How can a small protein grip a surface where greasy side chains lie among charged ones? This site on acetyl-CoA carboxylase from Pediococcus mixes the two across several strands and their adjoining loops, so a binder must cover nonpolar surface while compensating any polar group it takes away from water. Here a 72-residue minibinder is varied, and each design is compared with the best design so far. Every structure and binding outcome described is computed rather than measured.

Target sequence: MIETSEQAAKLILERLEKDFSRHSRTIYQMLIVRDRFDEVYNFFLEIKPKDRREKSIPLHTLDNYELTYLEAVINALRQQTQITMQFKGFEGLIWPQAQTRIAKG

Starting binder sequence: MILPKEEGLKLLKAYVDYNPDDVTLEELEELEKEGAKIIVTYLNETDGRNFYFAQIFTVDGKVIDVYFSQKV

This is the structural model for those sequences.
């Protein structure tokens, strides 16, 4: 079964909402990591309380390595959440549809 | 669950060799020689992959974070 970008975004949001709580003094960020060896994109939720250790929660892996697919997943997520997103491993890459540089993490 | 040092370092080096975004393999080996403390934590298994979080504590007080996964 081939996962669509909408299905991937839905799963990521569901897993995000399990651990996402609005706590004062806690920073929540999504980290998207490009893995060139396995050719996947890994999604993590980073939870940064003010005075405690950072916690990281794996959300999902995209096995479809096309940047156009990743762009569709990100666009779908942006319609449902305003969480800050950080991108690692994308230096020099451009979103194929938007034709803009992918933000540094 | 913090991995045994030898096991964690092996996984981390394999990852950074291909994905040198936070640290290159050369830099990691240099930091190791200089006495950096390297901790690799197993997070969980998600979607058929083992997820890890590595922290490299340099002797001059910096922390380098590396997030990665490996196919089960």
């Amino acid at each position: 079964m081939i996962e669509t970008s909408e299905q991937a975004a839905k799963l990521i949001l569901e897993r995000l909402e399990k651990d996402f709580s609005r706590h004062s003094r806690t920073i929540y960020q999504m980290l998207i990591v490009r893995d060139r060896f396995d050719e996947v994109y890994n999604f993590f939720l980073e939870i940064k309380p003010k005075d405690r250790r950072e916690k990281s929660i794996p959300l999902h892996t995209l096995d479809n390595y096309e940047l156009t697919y990743l762009e569709a997943v990100i666009n779908a997520l942006r319609q449902q959440t305003q969480i800050t997103m950080q991108f690692k491993g994308f230096e020099g890459l451009i979103w194929p549809q938007a034709q803009t540089r992918i933000a540094k993490g | 669950m913090i991995l045994p040092k030898e096991e964690g370092l092996k996984l981390l080096k394999a990852y950074v060799d291909y994905n040198p975004d936070d640290v290159t393999l050369e830099e990691l080996e240099e930091l190791e020689k200089e006495g950096a403390k390297i901790i690799v934590t197993y997070l969980n298994e998600t979607d058929g992959r083992n997820f890890y979080f590595a922290q490299i504590f340099t002797v001059d007080g910096k922390v380098i974070d590396v997030y990665f996964s490996q196919k089960v």

Q: Could you help me understand how N44E/D47Q affects the binder's recognition of the target?

A: Recognition is predicted to improve. Binder E44 keeps the contact that N44 makes with target P58 and adds a salt bridge to target R15. Binder Q47 gives up the aspartate's bridge to R15, still hydrogen-bonds to target H60, and now rests against target T61 and bonds to its backbone. Binder F53 also gains contact with target E54. Moving the charge may free position 47 for a better fit, but neither mutation is tested alone. Both are carried forward.

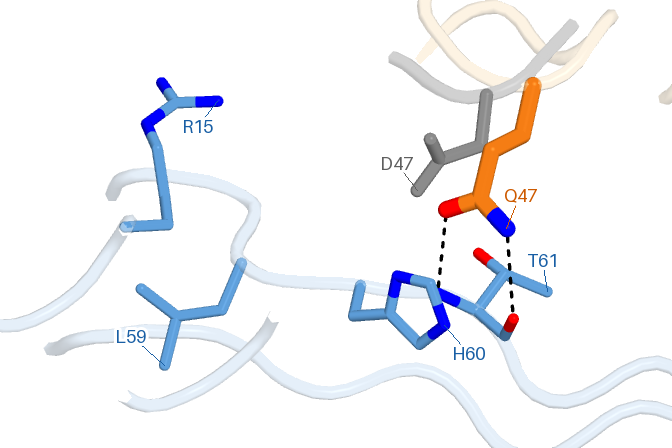
D47Q beside target R15, L59, H60 and T61, with the old side chain gray, the new one orange and target residues blue. Throughout, dashed lines are the polar contacts of just the one model drawn; the description keeps to bonds found in a majority of the models.

Q: Is F51Y an upgrade over the best design so far?

A: No, it is predicted to be a sideways move. Binder F51 lies against target N42, F44 and P58. Tyrosine keeps the last two and exchanges the N42 contact for a hydrogen bond to target T61. The new bond may only repay the cost of taking a hydroxyl out of water, and F51 stays.

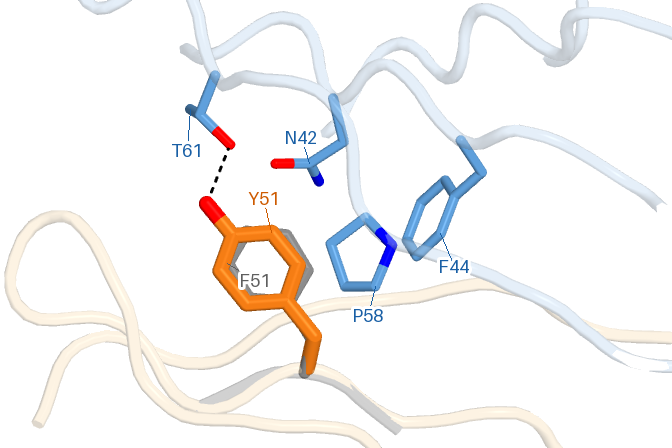
F51Y with target N42, F44, P58 and T61.

Q: Does the N19W design bind less or more avidly than the best design so far?

A: Far less avidly, by prediction. Binder N19, in a loop, hydrogen-bonds to target D35 and R36, including the backbone of R36. Tryptophan is probably too bulky to reproduce that compact arrangement, although this design yields no reliable bound structure in which to check.

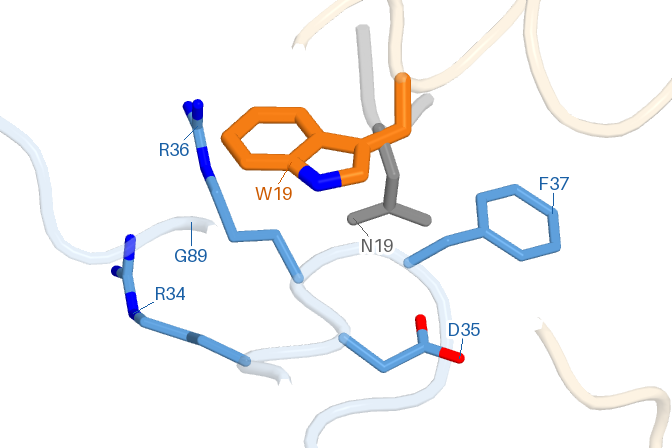
N19W near target R34, D35, R36 and F37.

Q: What does T46L do to recognition of the target?

A: Predicted recognition improves. Binder T46, on the first strand, has no consistent partner, whereas leucine reaches target R15, P58 and L59. Binder L43 also gains contact with target F44. The longer nonpolar side chain plausibly covers surface that threonine leaves open, and even an arginine offers a hydrocarbon stem to lean on. T46L is kept.

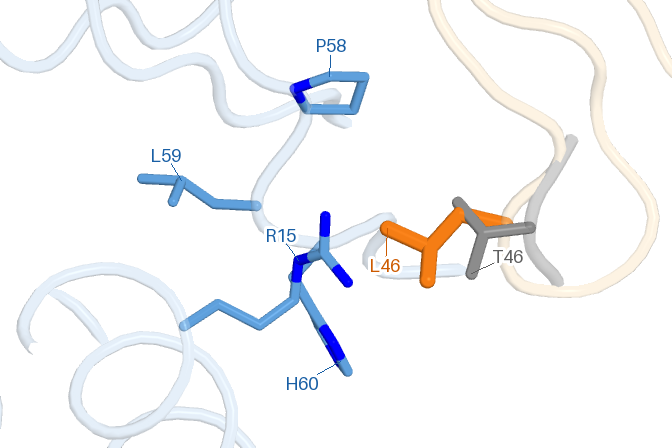
T46L with target R15, P58, L59 and H60.

Q: Does F53Y count as an upgrade for binding?

A: No, the computed result is about level. Binder F53 rests on target E54 and S56, and tyrosine replaces those contacts with a hydrogen bond to E54. This looks like an even trade, so F53 remains.

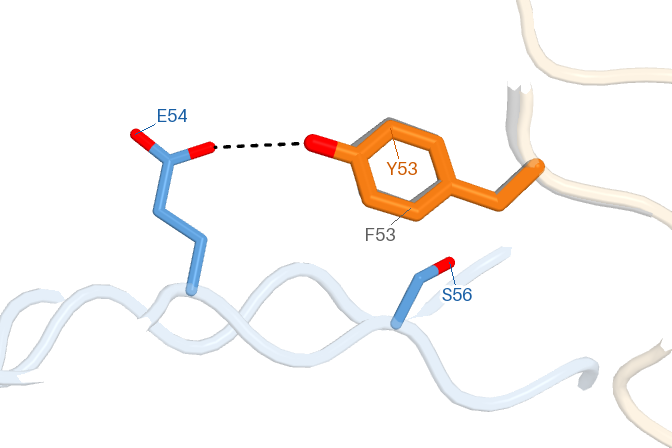
F53Y beside target E54 and S56.

Q: May I ask whether the D22W design binds less or more avidly?

A: Less avidly, according to the prediction. Binder D22, a loop residue, forms a salt bridge with target K88. Tryptophan still touches K88 and reaches target L31, but cannot pair with the charge. Binder D21 gains contacts with K88, while binder N19 loses a hydrogen bond to target R36. The added packing apparently fails to cover the polar losses, and D22 stays.

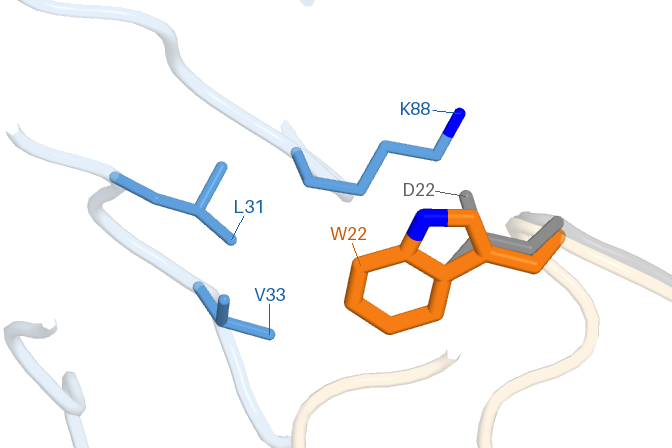
D22W with target L31, V33 and K88.

Q: How does Y15V affect the way the binder recognises its target?

A: Recognition is predicted to suffer. Binder Y15, in the first helix, only grazes target V33, R34 and D35, and valine makes no lasting contact. Yet binder N19 loses a hydrogen bond to target R36, and binder R49 loses its salt bridge to target D35. The tyrosine may therefore help position other binder residues, and it is retained.

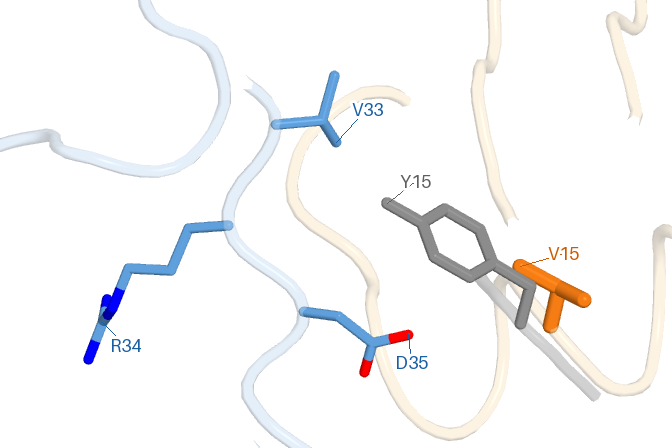
Y15V near target V33, R34 and D35.

Q: Is L46W an upgrade on the best design so far?

A: No, it is a large predicted downgrade. Tryptophan still touches target R15 and hydrogen-bonds to the backbone of target L59, but gives up leucine's packing against P58 and L59. Binder Q47 also stops resting on target T61. Since leucine beats both threonine and tryptophan, this spot seems to suit a nonpolar side chain of moderate size.

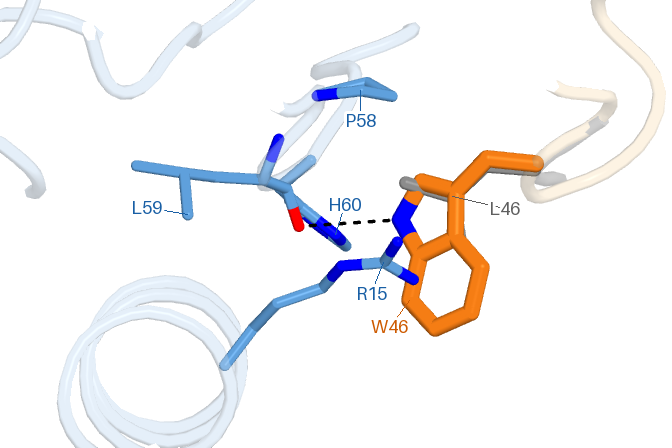
L46W with target R15, P58, L59 and H60.

Q: Would N19E/Y67M bind less or more avidly than the best design so far?

A: Less avidly, as modelled. Binder E19 forms a salt bridge with target R36 and bonds to the backbone of that loop, but brings a negative charge close to target D35. Binder D21 meanwhile loses its own bridge to R36. On the third strand, binder M67 lies against target L31, F44, E46 and S56 without tyrosine's hydrogen bonds to target E46 and E54. Repulsion at position 19 is a plausible cause, but the two effects cannot be separated. Neither mutation is kept.

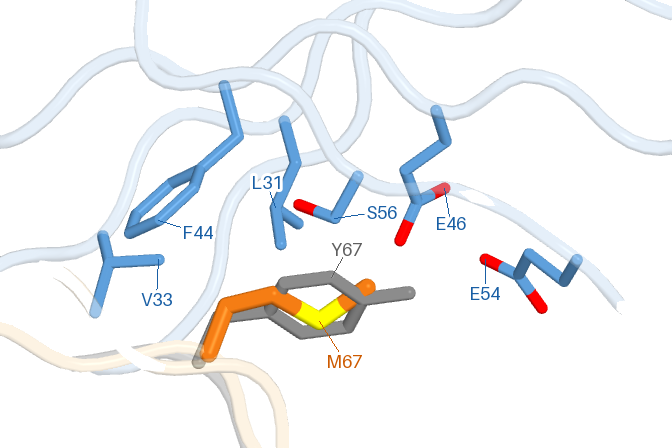
Y67M among target L31, F44, E46, E54 and S56.

Q: Could you explain the effect of Y67A on recognition?

A: Recognition improves in the prediction. Binder Y67 touches target L31, F44 and S56 and hydrogen-bonds to target E46 and E54, while alanine keeps only F44. Binder D21, L43 and L46 each lose some packing too, so the contacts do not explain the gain. Perhaps the large ring carries a cost in crowding or in shielding the glutamates from water. Y67A is carried forward.

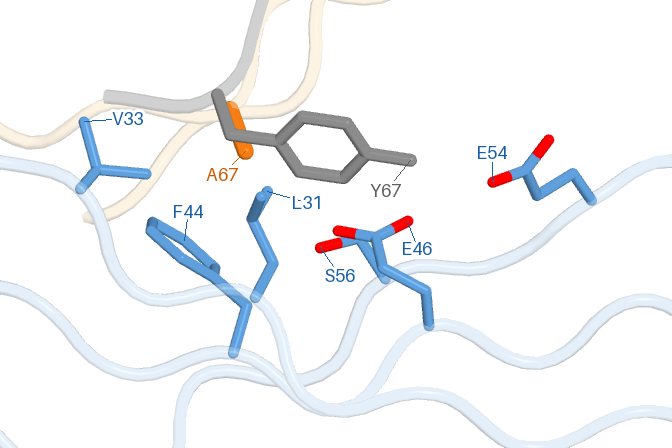
Y67A among target L31, F44, E46, E54 and S56.

Q: Would S69L be an upgrade for binding?

A: No, it is predicted to be a steep downgrade. Binder S69, on the third strand, hydrogen-bonds to target N42. Leucine has no hydroxyl and needs more room, either of which could matter. The design cannot be placed on the target with confidence, so the cause remains uncertain.

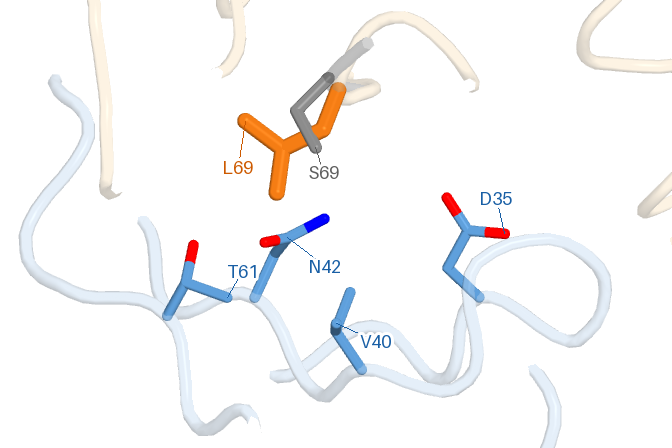
S69L laid onto the earlier design's pose, with target D35, V40, N42 and T61.

Q: Can you tell me whether F53K makes the binder less or more avid?

A: It is expected to bind about equally avidly. Binder F53 now touches only target S56. Lysine hydrogen-bonds to that serine and forms a salt bridge with target E46. Those gains may be offset by the cost of immobilising a flexible, well-hydrated side chain, and F53 stays.

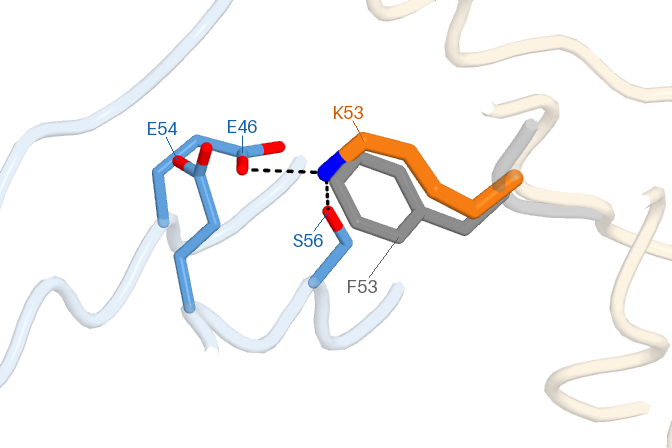
F53K with target E46, E54 and S56.

Q: What effect does D17K have on recognition?

A: Predicted recognition looks essentially the same. Neither aspartate nor lysine at this position in the binder's first helix holds a contact with the target, which probably explains why reversing the charge matters so little. D17 is retained.

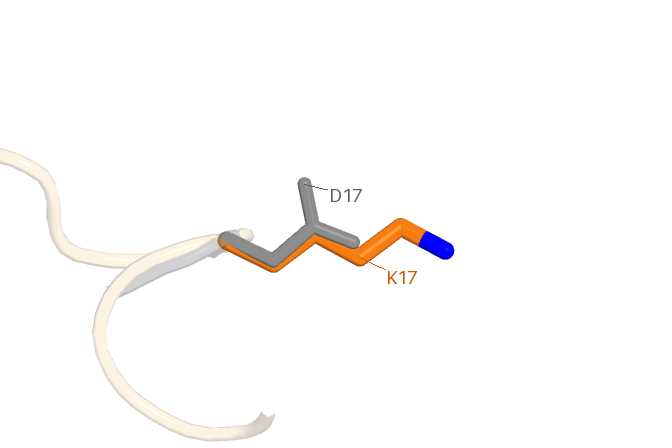
D17K, with no target residue close enough to be drawn.

Q: Is Q55R an upgrade over the best design so far?

A: No, the prediction makes it a sideways step. Binder Q55, on the second strand, leans on target R53. Arginine forms a salt bridge with target E54 but also sits near the positive R53, so attraction and repulsion may cancel. Q55 remains.

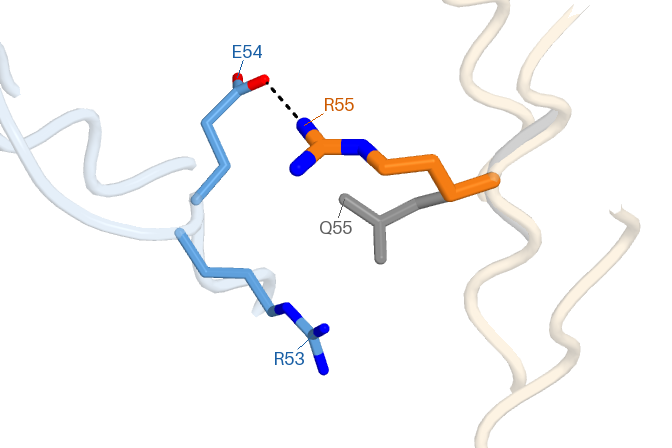
Q55R beside target R53 and E54.

Q: Does D17E/Q47E bind the target less or more avidly?

A: About equally avidly, as computed. Binder position 17 still has no regular partner. Binder E47 keeps the hydrogen bonds to target H60 and the T61 backbone and gains a salt bridge to target R15. However, binder E44 loses its bridge to that arginine, and binder L46 loses contact with it. The two glutamates seem to compete for one partner, and neither mutation is adopted.

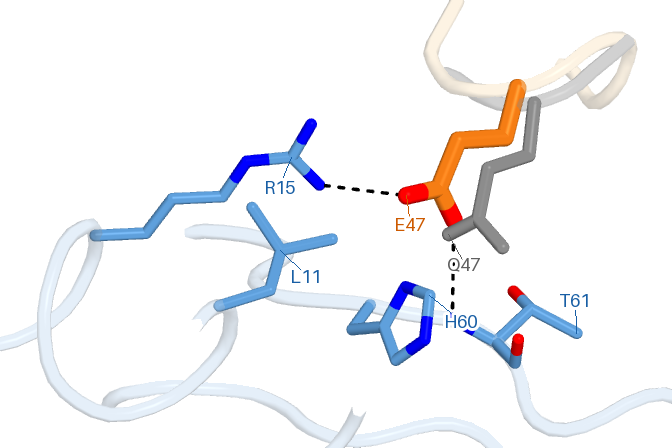
Q47E with target L11, R15, H60 and T61.

Q: I wonder how F51H changes recognition of the target?

A: Modelled recognition suffers. Histidine on the binder's second strand keeps the contacts with target F44 and P58 but loses target N42. Tyrosine loses N42 too without an overall penalty, so the likelier trouble is a smaller, more polar ring with no compensating hydrogen bond. F51 stays.

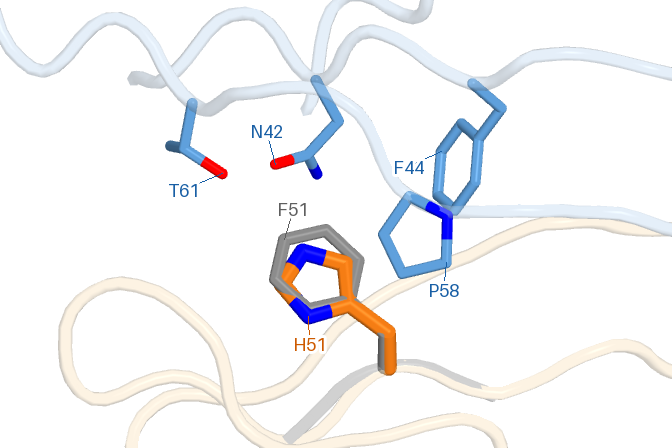
F51H with target N42, F44, P58 and T61.

Q: Does Q55E upgrade the best design so far?

A: No, predicted binding is about unchanged. Binder E55 replaces glutamine's packing against target R53 with a salt bridge to it. The charges match, but water may satisfy them nearly as well as they satisfy each other. Q55 is kept.

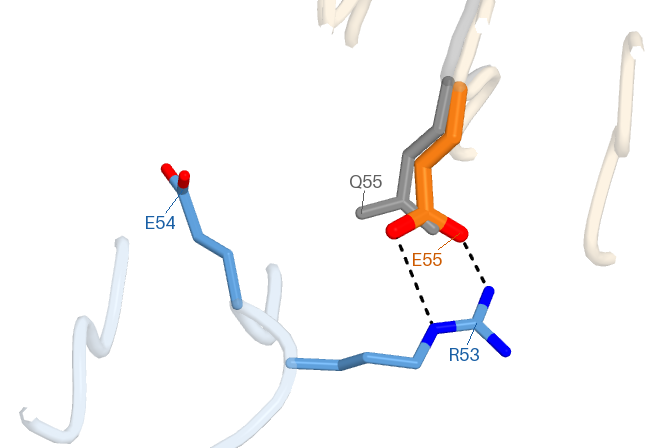
Q55E beside target R53 and E54.

The best design overall carries N44E/T46L/D47Q/Y67A. It is predicted to bind far better than the starting design, and its interface is modelled with confidence.

Its sequence: MILPKEEGLKLLKAYVDYNPDDVTLEELEELEKEGAKIIVTYLEELQGRNFYFAQIFTVDGKVIDVAFSQKV

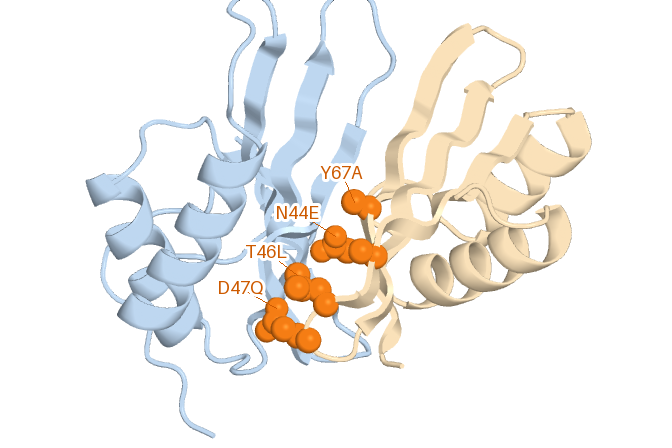
The whole final complex, with the target pale blue, the binder pale orange and side chains that differ from the start as orange spheres.

Against this target, the predictions favor nonpolar side chains of well-matched size around target F44 and P58. Binder position 51 suits phenylalanine or tyrosine over histidine, position 46 suits leucine, and position 67 does better with alanine than with tyrosine. Binder L43 adds packing on P58, and binder Y18 covers target F37, though neither is varied.

Around that patch, they favor specific polar partners: binder N19, D21 and R49 for the target stretch from D35 to D38, binder D22 for target K88, and binder S69 for target N42. Binder Y15 appears to support this network. Binder E44 and Q47 together serve target R15, H60 and T61, where one acid for the arginine seems enough.

The predictions argue most strongly against tryptophan at binder positions 19 and 46 and leucine at 69, and also against tryptophan at 22 or valine at 15. Binder positions 17, 53 and 55 tolerate the changes tried, but extra hydrogen bonds or salt bridges from the latter two to target E46, R53 and E54 bring no clear predicted gain.